# Mutating a minibinder against a nucleoside 2-deoxyribosyltransferase

The target was nucleoside 2-deoxyribosyltransferase from Bacillota.

Target sequence: MKFYIASGLQNHEQVRSLAKLLKNSGWTHTYDWTSLLYDRTSHVSEKTTDIETLRHIGEQEYNGVKQADVVIILTPQGRGTHTEFGMAIALGKIIYLCHEDDTYFKCDDNTSAFYWLPEVKHLIGNTDYIAAQLLKACFHPHLKA

Starting binder: SARKMAEDALEFLEKKEEEKYPEYVKKYEPQGEVESVLAVMKGLFELYKNGEMSFEEFKEFMKYLAKLNAEALKAFIEYIRKLLQ

All structures and outcomes here were computed, and none has been tested by experiment.

## Contacts around target Tyr129, Ser25 and Phe139

Binding to the target under L47Q and E52M was predicted to be severely impaired. In the starting design, binder Leu47 on helix 2 lay against target Tyr129, Ala132, Gln133 and Lys136. Loop residue Glu52 hydrogen-bonded to Tyr129 and Gln133, with a backbone-mediated bond to Lys136. The mutant could not be placed reliably, perhaps because glutamine is too polar for that patch or methionine cannot replace the carboxylate's bonds.

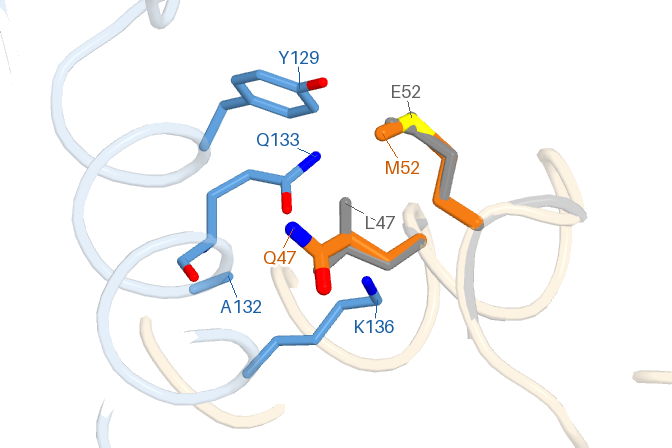
L47Q and E52M overlaid on the earlier pose near target Tyr129, Ala132, Gln133 and Lys136, with old side chains gray, new ones orange and target residues blue. These views use one predicted model apiece and draw its polar contacts as dashes; some don't hold up in repeat predictions, and the text doesn't count them.

Honestly, the E33T/L68A mutant looked like a big step backward from the starting design in the prediction. The binder's loop residue Glu33 had rested on target Asn24, and Leu68 on helix 3 against Ser25. No dependable complex emerged, and either shorter side chain may have left this edge uncovered.

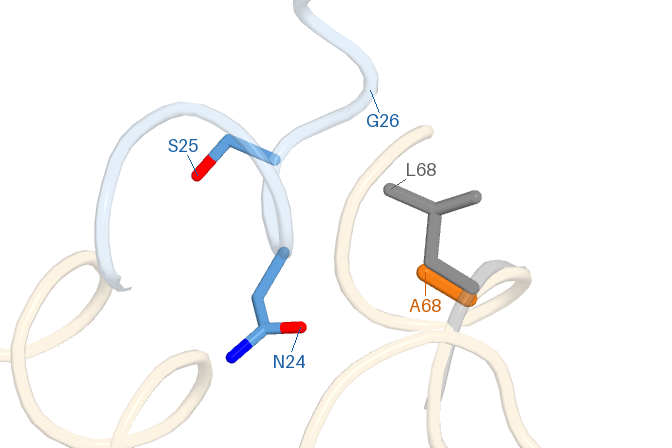
L68A overlaid on the earlier pose beside target Asn24, Ser25 and Gly26.

For the Y64S/L68A variant, predicted binding deteriorated sharply. Binder Tyr64 on helix 3 had hydrogen-bonded to the backbone of target Ser25 and leaned on Ser25, Phe139 and Pro141. Serine lacks that ring and reach, and alanine again trimmed position 68. The model found no convincing placement.

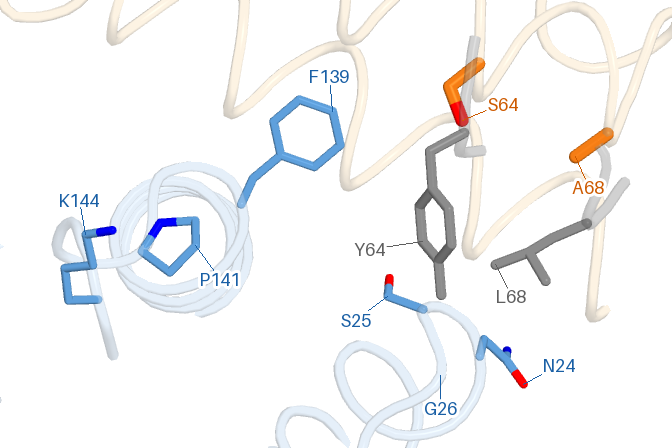
Y64S and L68A near target Asn24, Ser25, Phe139 and Pro141.

My read on L47Y with Y64I was a large loss in predicted affinity. Tyrosine may have crowded the binder's Leu47 site, while isoleucine had no hydroxyl to offer the backbone of target Ser25. With the pose uncertain, neither explanation could be checked.

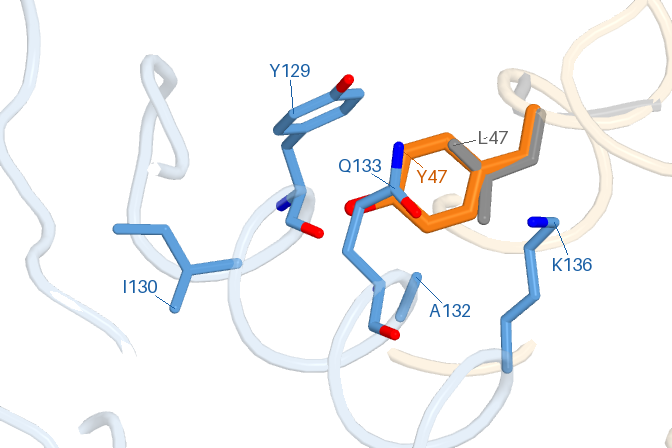
L47Y overlaid on the earlier pose near target Tyr129, Ala132, Gln133 and Lys136.

Y64H and L68R rendered the binder far less potent in the model. Histidine kept a ring at binder position 64, though a shorter one, and arginine put a charge where leucine had covered target Ser25. Again there was no trustworthy pose.

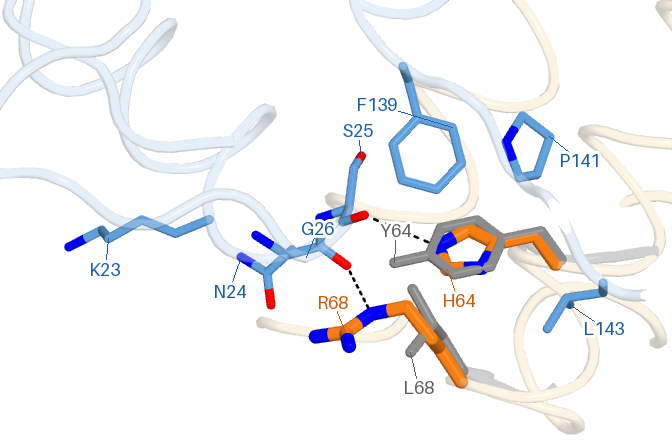
Y64H and L68R near target Asn24, Ser25, Phe139 and Pro141.

Computed binding under L47F and F61Q was badly impaired. Binder Phe61 on helix 3 had nestled against target Leu135, Lys136, Phe139 and Pro141, a largely nonpolar surface that glutamine would probably suit poorly. The ring at position 47 could also have contributed to the unresolved pose. The starting design remained the running best.

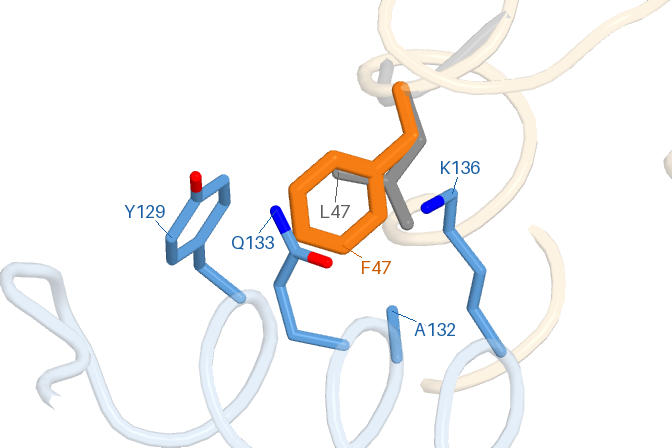
L47F overlaid on the earlier pose near target Tyr129, Ala132, Gln133 and Lys136.

## Helix 1 and the edge at target Asn24

The A2D mutant looked like an improvement in predicted binding and became the running best. Neither alanine nor aspartate at this helix 1 position held a lasting target contact. Elsewhere, binder Glu52 settled against target Tyr129, and binder Ser36 lost its hydrogen bond to Asn24. These shifts did not clearly explain the gain, although aspartate near a helix's amino terminus often stabilizes the helix.

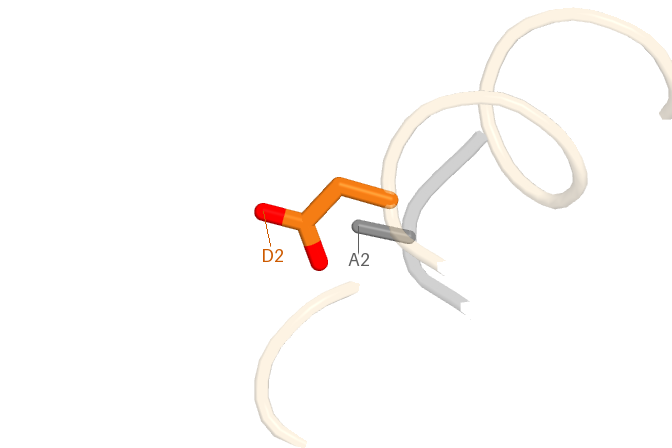
A2D, with no target residue near enough to draw.

For the S36Q/L68E variant, modelled binding fell far below the running best. Binder Ser36 on helix 2 had sat against target Asn24, where glutamine would need more room, and glutamate replaced the nonpolar contact with Ser25. The complex was too uncertain to read. Every mutant at position 68 had fared badly, though always with a second mutation present.

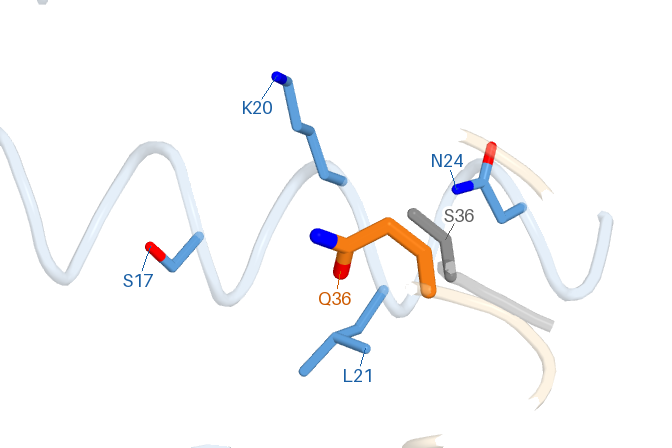
S36Q near target Ser17, Lys20, Leu21 and Asn24.

I read E33D with M53L as a steep drop in predicted affinity. In the running best, binder Glu33 made a salt bridge with target Lys20 and a backbone hydrogen bond with Asn24. Aspartate kept both and also pressed against Lys20, while leucine preserved the contact of loop residue Met53 with Lys136. Binder Leu65 gained contact with Ser25, but Glu52 stopped resting on Tyr129 and Phe61 slipped off Phe139. These modest changes hardly accounted for so large a drop.

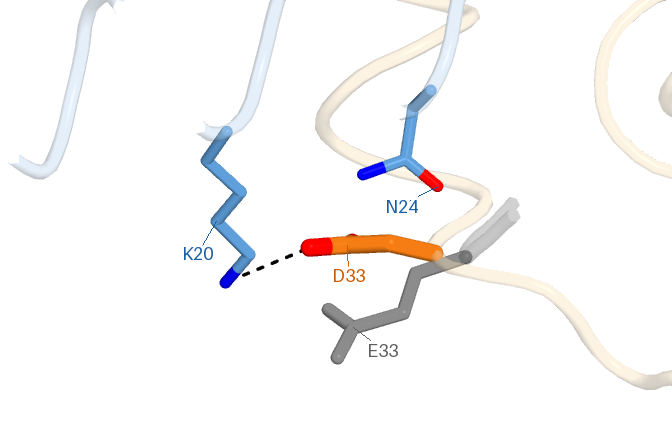
E33D beside target Lys20 and Asn24.

## Helix 2 and its surroundings

V37I and V40L, both on helix 2, rendered the binder more potent in the prediction, and both were carried forward. Binder Ile37 only grazed target Asn24, as valine had. Val40 had met only Leu21, whereas Leu40 also reached Ser25 and Leu135. The longer side chain plausibly filled space between the target's helices, outweighing Glu52's lost packing against Tyr129, but neither mutation was tried alone.

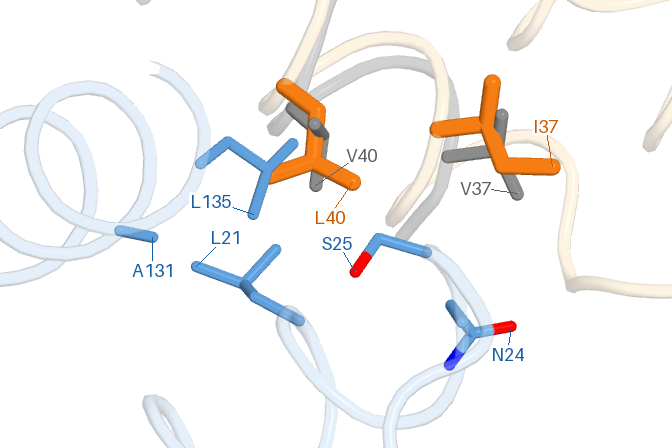
V40L and V37I near target Leu21, Asn24, Ser25, Ala131 and Leu135.

Binding under A39Y and E60Y was predicted to be greatly impaired. Binder Ala39 on helix 2 had just brushed target Leu21 and Asp128, and Glu60 on helix 3 had skimmed Pro141 and His142. The mutant had no reliable placement, so these margins may not accommodate both bulky rings.

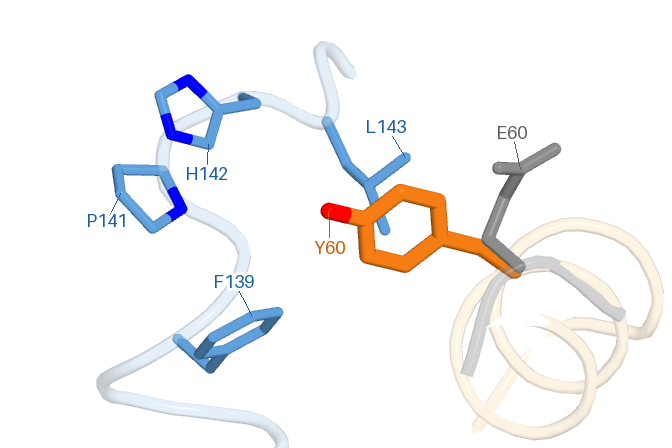
E60Y near target Phe139, Pro141, His142 and Leu143.

The E33D/I37V mutant looked like a step backward in computed binding. Binder Asp33 retained the links to target Lys20 and Asn24, and the restored Val37 touched Asn24 as faintly as isoleucine had. The contacts offered no explanation, though both Asp33 mutants had now lost ground.

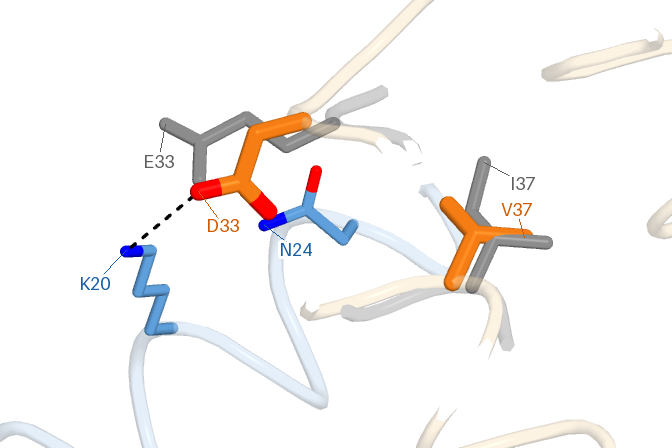
E33D and I37V beside target Lys20 and Asn24.

For the K16F/G43A variant, predicted binding improved, making it the running best. Binder position 16 on helix 1 had no persistent target contact before or after. On helix 2, Gly43 had scarcely reached target Ala132, whereas Ala43 sat against Asp128; binder Leu47 meanwhile lost touch with Lys136. The added methyl may have filled a small gap and steadied the helix, but Phe16 could also have helped through the fold.

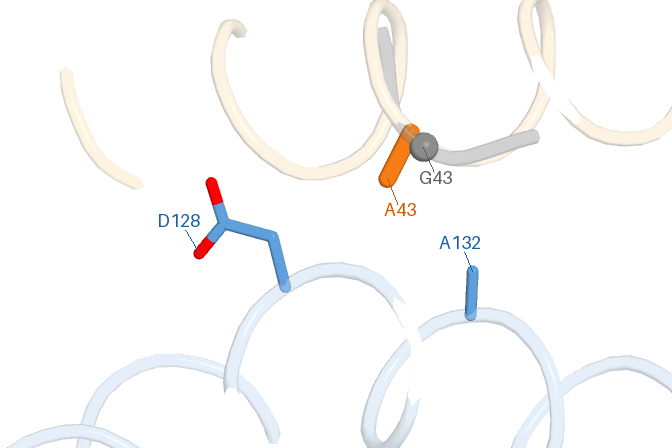
G43A beside target Asp128 and Ala132.

## The loops

My read on E33S with S36E was a loss in predicted affinity. Binder Ser33 kept the backbone bond with target Asn24 but gave up the Lys20 salt bridge. Glu36 took over that bridge and lay against Lys20, Leu21 and Asn24, yet lacked the hydrogen bond to Asn24 that Ser36 had by then recovered. Relocating the charge apparently did not make up for what was lost.

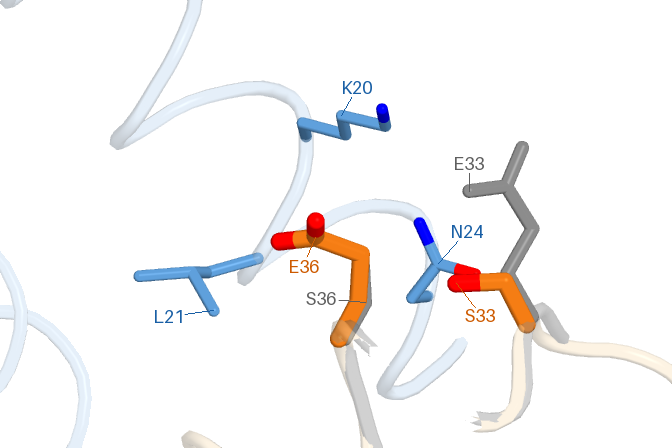
S36E and E33S near target Lys20, Leu21 and Asn24.

E33Y and E52H rendered the binder less potent in the model. Binder Tyr33 leaned on target Lys20 and kept the Asn24 bond, but could form no salt bridge. His52 merely brushed Tyr129 and Lys136, with Glu52's hydrogen bonds gone, and Leu40 left Ser25. New contacts from binder Ile37 to Asn24, Asn50 to Tyr129 and Glu57 to Lys136 seemingly did not compensate.

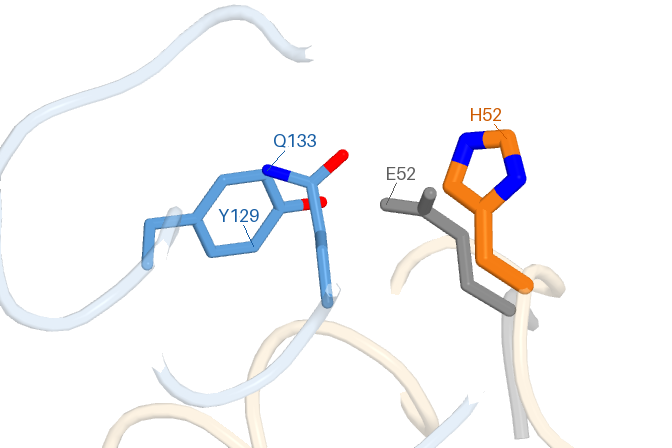
E52H near target Tyr129 and Gln133.

## The surfaces at target Asp128 and Pro141

Modelled binding under A43L and F61M was heavily impaired. Binder Leu43 still met target Asp128, but neighboring Leu44 lost Ala132. Met61 kept Leu135 and Lys136 and exchanged Pro141 for Phe139. Binder Glu60 also reached Phe139, while Tyr64 lost Pro141. Leucine may have wedged the surfaces apart, or flexible methionine may have supported this region less well than a ring.

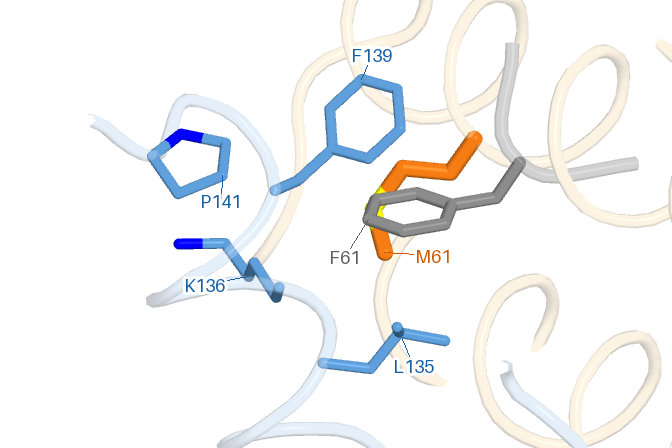
F61M among target Leu135, Lys136, Phe139 and Pro141.

The A39F/E60M mutant looked like a major step backward in predicted binding. Binder Phe39 only grazed target Leu21 and lost alanine's faint touch on Asp128. Met60 gained firmer contact with Pro141, and Glu52 rested on Tyr129 again. The contacts did not explain the decline, but as with the paired tyrosines, more hydrophobic bulk at these margins brought no benefit.

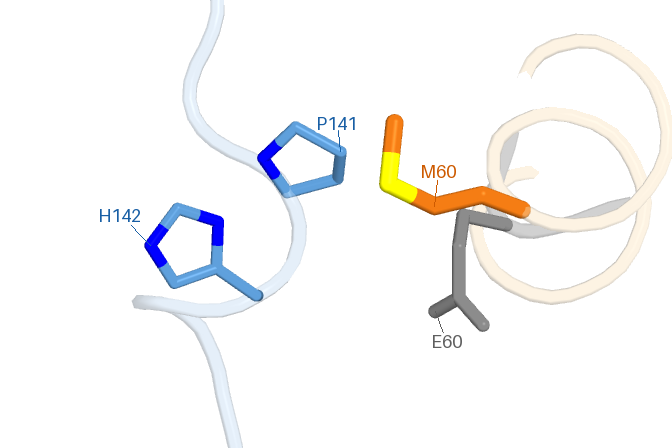
E60M near target Pro141 and His142.

## What the target wants from a binder

The best design overall carried A2D, K16F, V37I, V40L and G43A. It was predicted to bind far better than the starting design, with a confidently modelled interface.

Final binder: SDRKMAEDALEFLEKFEEEKYPEYVKKYEPQGEVESILALMKALFELYKNGEMSFEEFKEFMKYLAKLNAEALKAFIEYIRKLLQ

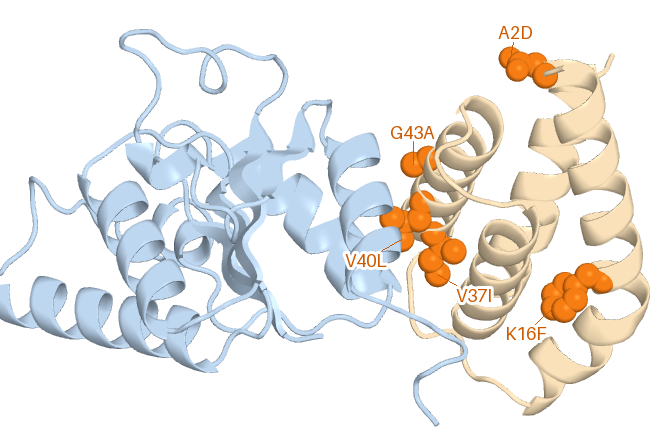
The final complex, with the target pale blue, the binder pale orange and side chains changed from the start as orange spheres.

The predictions favor a nonpolar, closely fitted helix 2. Binder Leu40 spans target Leu21, Ser25 and Leu135, small Ala43 meets Asp128, Leu44 covers Ala132, and Leu47 lies against Tyr129, Ala132 and Gln133. On helix 3, they favor aromatic Phe61 against Leu135, Lys136 and Pro141, Tyr64 against Phe139 and Pro141 with its hydrogen bond to the Ser25 backbone, and Leu68 over Ser25.

At the edges, they favor binder Glu33 paired with target Lys20, small polar Ser36 bonded to Asn24, Glu52 bonded to Tyr129 and Gln133, and Met53 against Lys136.

They disfavor replacing the binder's aromatics at 61 and 64, either glutamate at 33 and 52, or the leucines at 47 and 68, as well as adding bulk at 39, 43 and 60. These warnings all come from paired mutations, so each is tentative for any single position.